# Minibinder design against the poly-beta-hydroxybutyrate-responsive repressor

The target was the poly-beta-hydroxybutyrate-responsive repressor from Eubacteriales.

Target sequence: MPEKKNCCCNSKGNKMEKFLEACLLLLLKKQCAHGYGLIEQLEPLGFSPDDMNLSTLYRTLRKMEEKDQVKSSWEAGGGGPKKRVYDITAQGIKDLEEWREIFEFRKKRIEKFLDLYEKQCD

Starting binder sequence: GPADRRAQRALHRSQKRLSKAKSAEEAIALGFQFLEELRKIVGKKSPQYRELAIIFLLMVSNYLD

Backbone model:
Amino acid sequence: MPEKKNCCCNSKGNKMEKFLEACLLLLLKKQCAHGYGLIEQLEPLGFSPDDMNLSTLYRTLRKMEEKDQVKSSWEAGGGGPKKRVYDITAQGIKDLEEWREIFEFRKKRIEKFLDLYEKQCD
Amino acid sequence: GPADRRAQRALHRSQKRLSKAKSAEEAIALGFQFLEELRKIVGKKSPQYRELAIIFLLMVSNYLD
């Protein structure tokens, strides 16, 4: 897949969407889910339920499906309208591990920064 | 407690501002603004200060590479 500078990471735009994608991979590795359950689980990670709607969440998940990070299916056996359920793929698990490594490295540097910064503000 | 709720609301407001940032410079400024606001709410020695600071600065880091 050719990488143009104007792809999903163009100009570092939509960086919050990349953070959201990493969080979704984490939550879906734990168990498959539909959008409502994911919104509630995103709150401790900094995403306010008031600012996150199902339309935005499902758009992000469909972009991730296009990248083969997740796969959707329809919930069977329910009495009401079918709901789309998302599961993480093998590619998604690989991508999540890359995010884990990045976040561990960044966390260590952030912790060192905070130690120094807090001494100056004393 | 009341300080905990104020700190969580500050995180959510700061995340919303960050989602609109258009440059690394803007994201960094939001990072420092949040740290100052958070320190006033919970104090720099609070475990909640460090916890929420790490969460938000991880978000900011995506704007830096």

All structures and changes in binding described here were computed, and none was measured.

Step 1. His12Lys changed a residue in the binder's first helix that lay against Gly46 and Ser48 in a target loop. The edit was predicted to weaken binding and was dropped. The model could not place this binder reliably, but a flexible, charged lysine may have covered the loop less well than a flat ring.

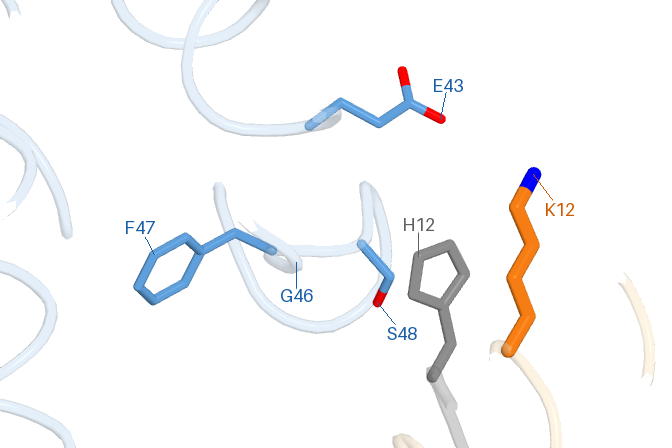
His12Lys near target Gly46 and Ser48, with the old side chain gray, the new one orange and target residues blue. These views use one predicted model apiece and draw its polar contacts as dashes; the text follows the consensus of the predictions, so the two can differ.

Step 2. In the binder's third helix, Tyr63His replaced a ring that rested on target Lys15. This design came out behind in the prediction. Its position on the target was uncertain; possibly the smaller, more polar histidine offered too little surface to the lysine's hydrocarbon stem.

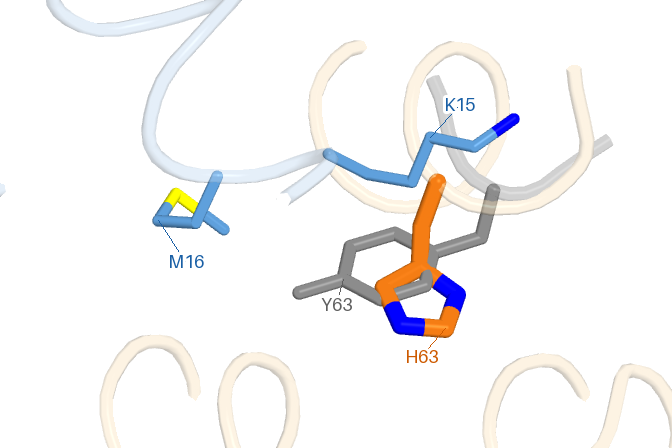
Tyr63His beside target Lys15 and Met16.

Step 3. Ser14Tyr, Lys44Arg, Asn62Gly and Tyr63Trp were made together. Ser14, in the first helix, had no lasting contact, while loop residue Lys44 formed a hydrogen bond to the backbone of target Glu118 and a salt bridge with Asp122. In the third helix, Asn62 hydrogen-bonded to target Arg106 and Tyr63 touched target Lys15. Predicted binding was about unchanged, so the starting design remained the running best. Arg44 added contacts with target Cys121, Trp63 kept the tyrosine's partner, and Tyr14 found none. Binder positions 61 and 62 both lost their hydrogen bonds to target Arg106, so gains and losses may have cancelled.

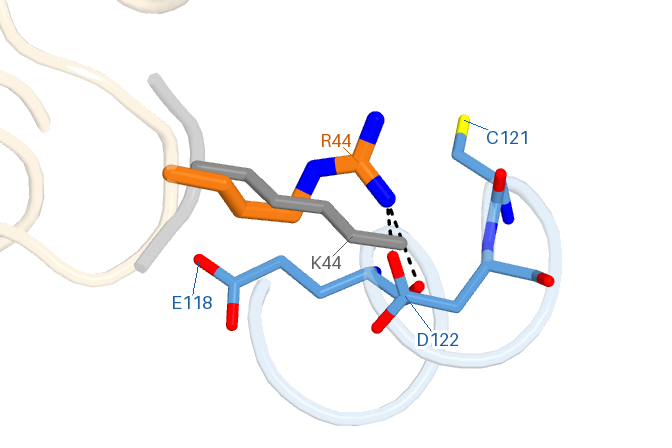
Lys44Arg with target Glu118, Cys121 and Asp122.

Step 4. The edits were Phe32Trp, Leu35Ala, Met59Phe and Asp65Lys. From the second helix, Phe32 touched target Phe113 and Tyr117, and Leu35 touched target Leu114 and Tyr117. Met59, in the third helix, lay against target Met16, Phe19 and Gly46, while the terminal Asp65 only grazed target Arg106. By the model, this design was far less likely to bind. No dependable complex emerged. Resizing three packed hydrophobic side chains may have spoiled the fit, although no single edit could be blamed.

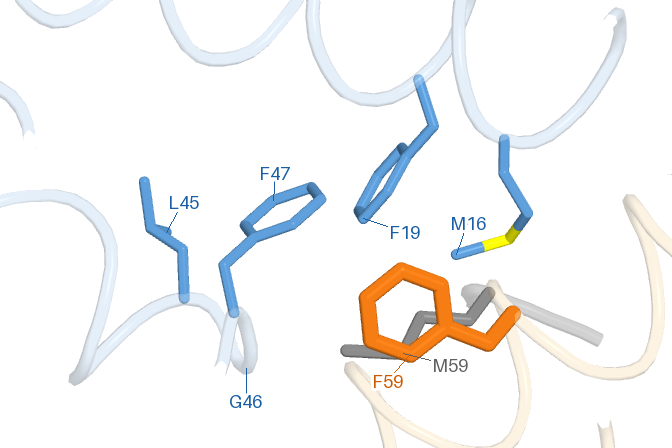
Met59Phe among target Met16, Phe19 and Gly46.

Step 5. Leu58His altered a third-helix residue that sat against target Arg106 and Ile110. The prediction put it far behind the running best. The binder had no clear placement, plausibly because a polar ring was a poor partner for an isoleucine and the hydrocarbon part of an arginine.

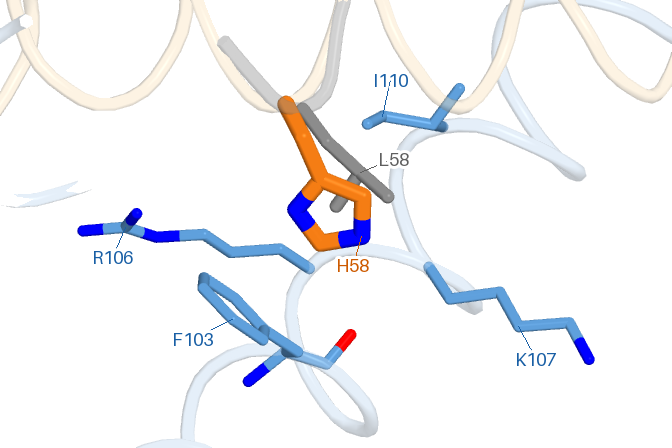
Leu58His facing target Phe103, Arg106, Lys107 and Ile110.

Step 6. This step combined Ser19Tyr, Leu35Lys, Arg39Glu and Leu64Met. In the second helix, Leu35 contacted target Leu114 and Tyr117, and Arg39 contacted target Cys121. Ser19 in the first helix and Leu64 in the tail had no steady partners. The combination was predicted to weaken binding greatly, and it gave no trustworthy arrangement of the chains. Putting a charge on the hydrophobic patch at binder position 35 was one possible cause, but it was not tested alone.

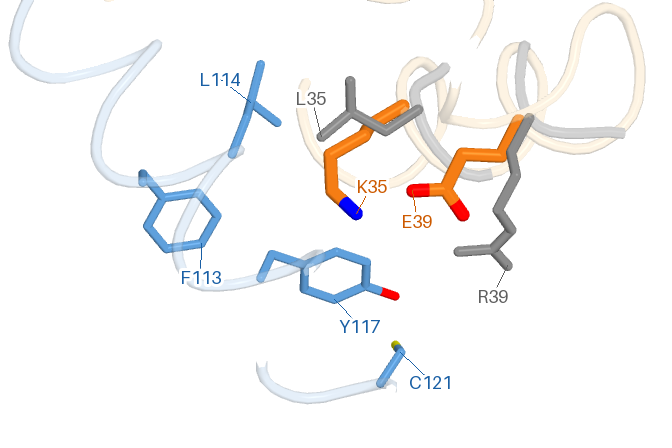
Leu35Lys and Arg39Glu with target Phe113, Leu114, Tyr117 and Cys121.

Step 7. Leu57Phe enlarged a third-helix residue that spanned target Ile110 and Leu114. It came out about level in the prediction and was not kept. The phenylalanine touched only Ile110, which suggested that the site tolerated a larger hydrophobic group without profiting from it.

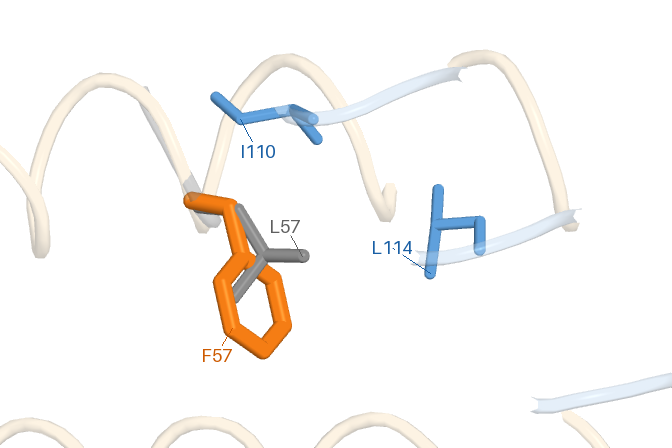
Leu57Phe next to target Ile110 and Leu114.

Step 8. Lys44Ser shortened the binder loop residue that bonded to the backbone of target Glu118 and paired with target Asp122. The edit was predicted to strengthen binding, and this design became the running best. Ser44 lost both polar links and simply rested on Glu118. Elsewhere, binder Gln15 gained contact with target Phe47 and binder Leu58 with target Phe103, while binder Met59 left target Gly46. The local contacts did not explain the gain, though the smaller residue may have let the binder settle differently.

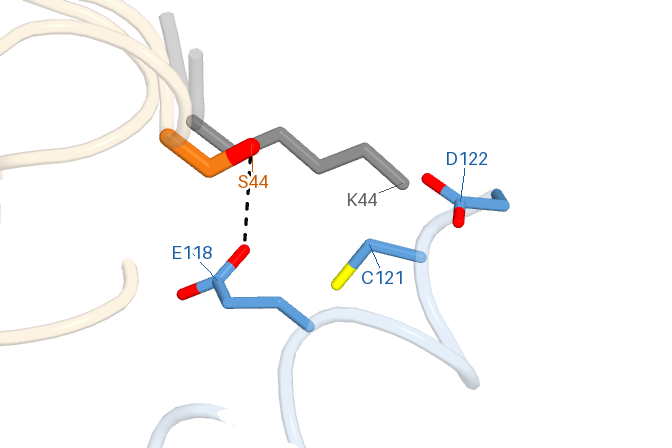
Lys44Ser near target Glu118, Cys121 and Asp122.

Step 9. Leu18Ile moved the branch point of a first-helix side chain lying on target Met16. The model rated the design less likely to bind than the running best. Ile18 still touched Met16, but a hydrogen bond from binder Glu36 to target Tyr117 disappeared. Branching nearer the backbone may have shifted the binder's helices, although the link to that loss was unclear.

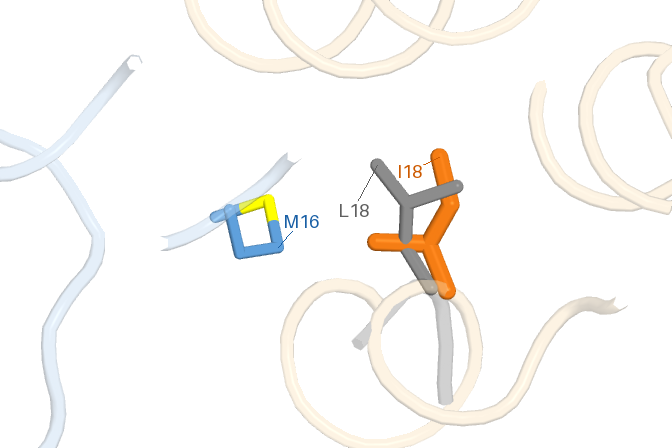
Leu18Ile beside target Met16.

Step 10. Gln15Met, Ala53Gln, Leu58Met and Asn62Thr came as a group. Gln15, in the first helix, touched target Met16, Gly46 and Phe47. In the third, Ala53 met target Leu114, Leu58 met target Phe103, Arg106 and Ile110, and Asn62 hydrogen-bonded to Arg106. The group came out far behind in the prediction. Met15 exchanged target Phe47 for Phe19, Met58 exchanged target Arg106 for Lys107, and Thr62 lost the hydrogen bond. Gln53 stayed on Leu114, and binder Arg50 moved there from target Glu111. Crowding around Leu114 or a looser hold on Arg106 could have contributed.

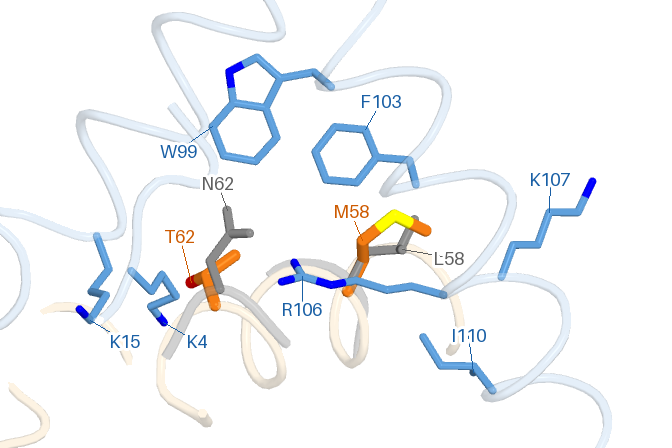
Leu58Met and Asn62Thr with target Phe103, Arg106, Lys107 and Ile110.

Step 11. Lys22Asp and Ser44Glu in the binder's loops accompanied Tyr49Leu and Ile55Met in its third helix. Ser44 and Tyr49 both touched target Glu118, Ile55 touched target Leu45, and Lys22 had no stable contact. Predicted binding was much weaker, and the model found no convincing complex. A new glutamate near Glu118 may have been repelled, but its effect could not be separated from the others.

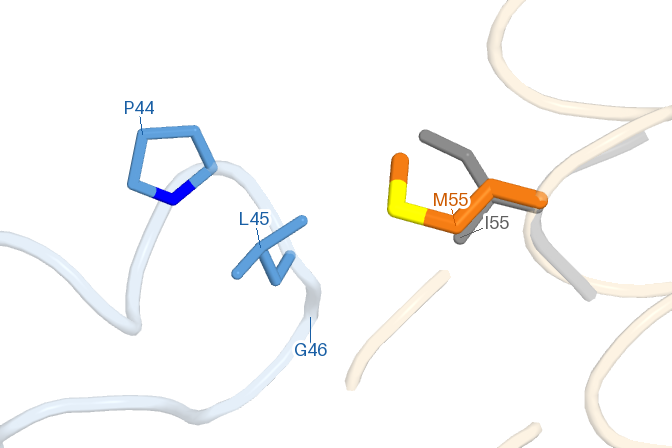
Ile55Met near target Pro44, Leu45 and Gly46.

Step 12. The binder received Phe32Val, Arg39Asn, Asn62Ser and Asp65Leu. Phe32 lay on target Phe113 and Tyr117, and Arg39 on target Cys121. Asn62 and Asp65 held target Arg106 by a hydrogen bond and a salt bridge, respectively. The model made this design far less likely to bind and left its contacts uncertain. Reduced packing along the second helix and the removal of a charge partner for Arg106 were both possible reasons.

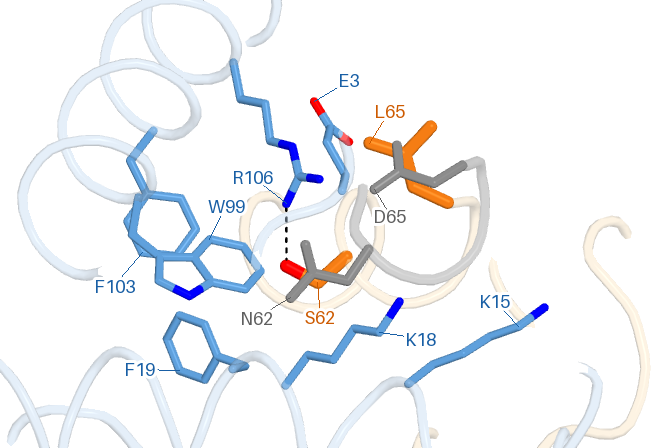
Asn62Ser and Asp65Leu with target Lys15, Trp99, Phe103 and Arg106.

Step 13. Lys16Arg swapped one positive side chain for another at a first-helix position that formed a salt bridge with target Asp51. It was predicted to weaken binding. Arg16 kept the bridge and also lay against Asp51, but binder Gln15 lost contact with target Gly46. The bulkier arginine may have nudged its neighbor off the target loop.

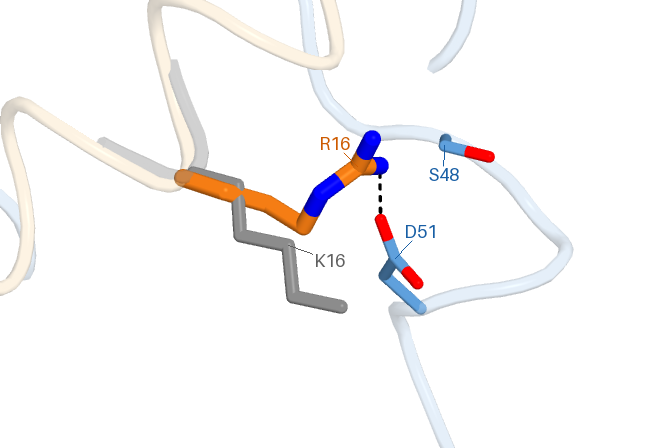
Lys16Arg beside target Ser48 and Asp51.

Step 14. Tyr49Glu replaced the third-helix ring that rested on target Glu118. In the prediction, the design fell far behind the running best. Glu49 sat close to Glu118, so the likely cost was repulsion between two negative charges, added to the loss of the ring's packing.

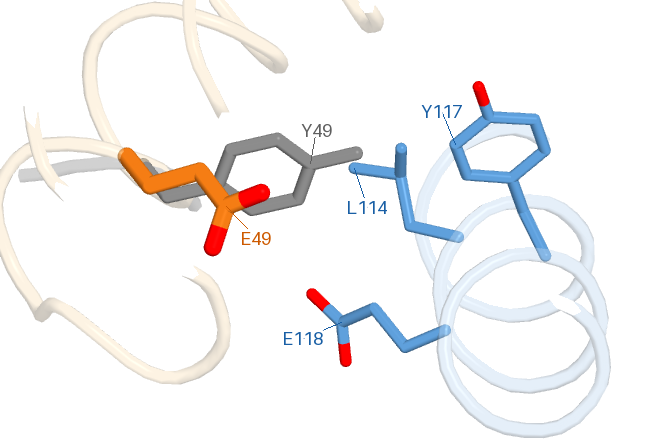
Tyr49Glu facing target Leu114, Tyr117 and Glu118.

Step 15. Asn62Glu put a charge on the third-helix residue that hydrogen-bonded to target Arg106. By the model, the design was about as likely to bind as the running best, which stayed in place. Glu62 formed a salt bridge with Arg106 and reached target Trp99, while binder Arg39 lost target Cys121. That loss, or the cost of drawing a charge partly out of water, may have offset the new bridge.

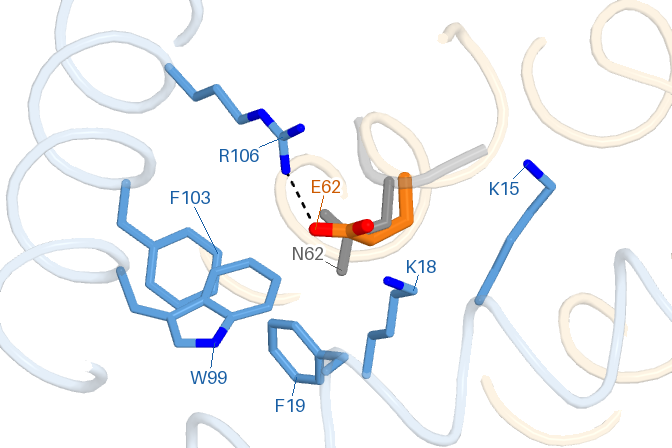
Asn62Glu among target Phe19, Trp99, Phe103 and Arg106.

Step 16. His12Phe, Gln15Ala and Lys16Arg in the first helix were joined by Gln33Glu in the second. His12 touched target Glu43, Gly46 and Ser48 and hydrogen-bonded to the Glu43 backbone. Gln15 touched target Met16, Gly46 and Phe47, Lys16 paired with target Asp51, and Gln33 had no regular partner. The design came out ahead in the prediction, and all four edits were carried forward. Phe12 gave up the hydrogen bond but extended its packing to target Phe47 and Pro49. Ala15 made only glancing contact, Arg16 kept the salt bridge, Glu33 stayed unengaged, and binder Tyr63 gained target Met16. Broader coverage of the loop may have helped, though no edit could be credited separately. Lys16Arg had come out behind alone, so its cost was perhaps outweighed, or relieved by the smaller neighbor.

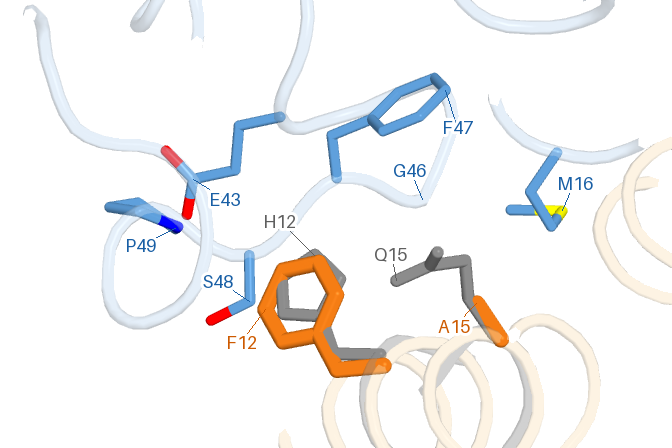
His12Phe and Gln15Ala with target Met16, Glu43, Gly46, Phe47, Ser48 and Pro49.

Step 17. Asn62Met replaced the third-helix asparagine, which now touched target Lys15 as well as hydrogen-bonding to Arg106. The edit was predicted to strengthen binding greatly and entered the running best. Met62 left those partners and lay among target Lys18, Phe19, Trp99 and Phe103, and binder Ser44 regained contact with target Glu118. A long, flexible, nonpolar side chain probably filled this aromatic pocket as the shorter or charged residues tried here could not.

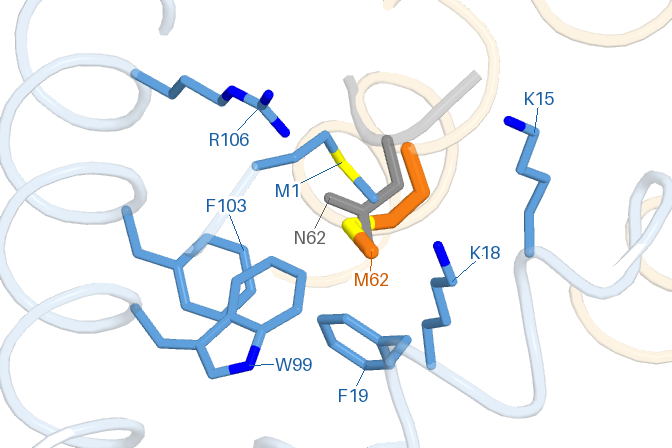
Asn62Met among target Lys18, Phe19, Trp99, Phe103 and Arg106.

Step 18. Leu35Trp enlarged the second-helix residue that contacted target Leu114 and Tyr117. It came out far behind in the prediction and was dropped. Trp35 added target Phe113, but binder Phe32, Arg39 and Ala53 lost their contacts with target Tyr117, Cys121 and Leu114, respectively. The large ring probably propped the surrounding surfaces apart.

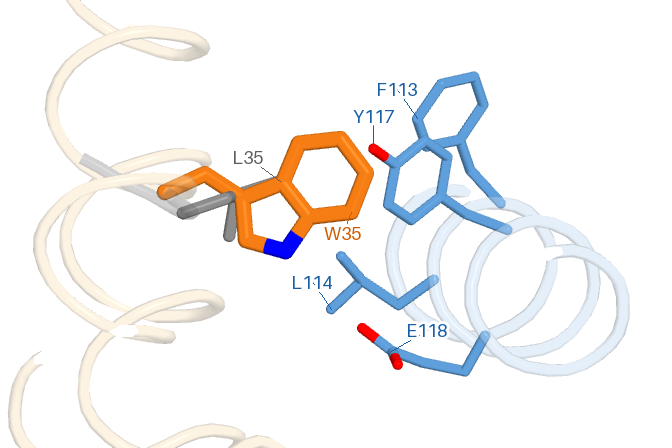
Leu35Trp against target Phe113, Leu114, Tyr117 and Glu118.

The best design overall came from step 17 and carried His12Phe, Gln15Ala, Lys16Arg, Gln33Glu, Lys44Ser and Asn62Met. It finished far ahead of the starting design in the prediction, with a confidently modelled interface.

Final binder sequence: GPADRRAQRALFRSARRLSKAKSAEEAIALGFEFLEELRKIVGSKSPQYRELAIIFLLMVSMYLD

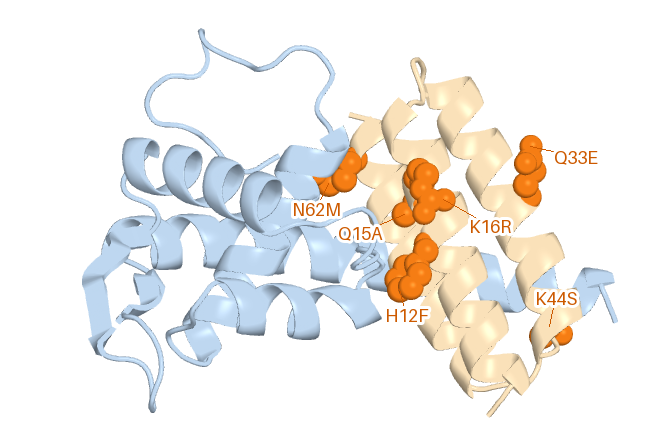
The whole final complex, with the target pale blue, the binder pale orange and the side chains that differ from the start as orange spheres.

The predictions favored a binder that met the target's nonpolar surfaces with hydrophobic side chains of fitting size. The clearest case was methionine at binder position 62, in the pocket of target Phe19, Trp99 and Phe103, where a salt bridge to nearby Arg106 had brought no net gain. Binder Phe32, Leu35, Ala53, Leu57 and Leu58 covered the target helix from Phe103 to Tyr117, with phenylalanine tolerated at position 57. Binder Leu18, Met59 and Tyr63 gathered around target Met16.

Around that core, the predictions preferred serine to lysine at binder position 44, and tyrosine to glutamate at position 49, both beside target Glu118. Along the target loop from Gly46 to Asp51, they favored binder Phe12, Ala15 and Arg16, although only as part of a group. The changes to avoid, by the model, were histidine at binder position 58 or 63, lysine at 12, isoleucine at 18, tryptophan at 35, arginine at 16 on its own, and a negative charge facing target Glu118.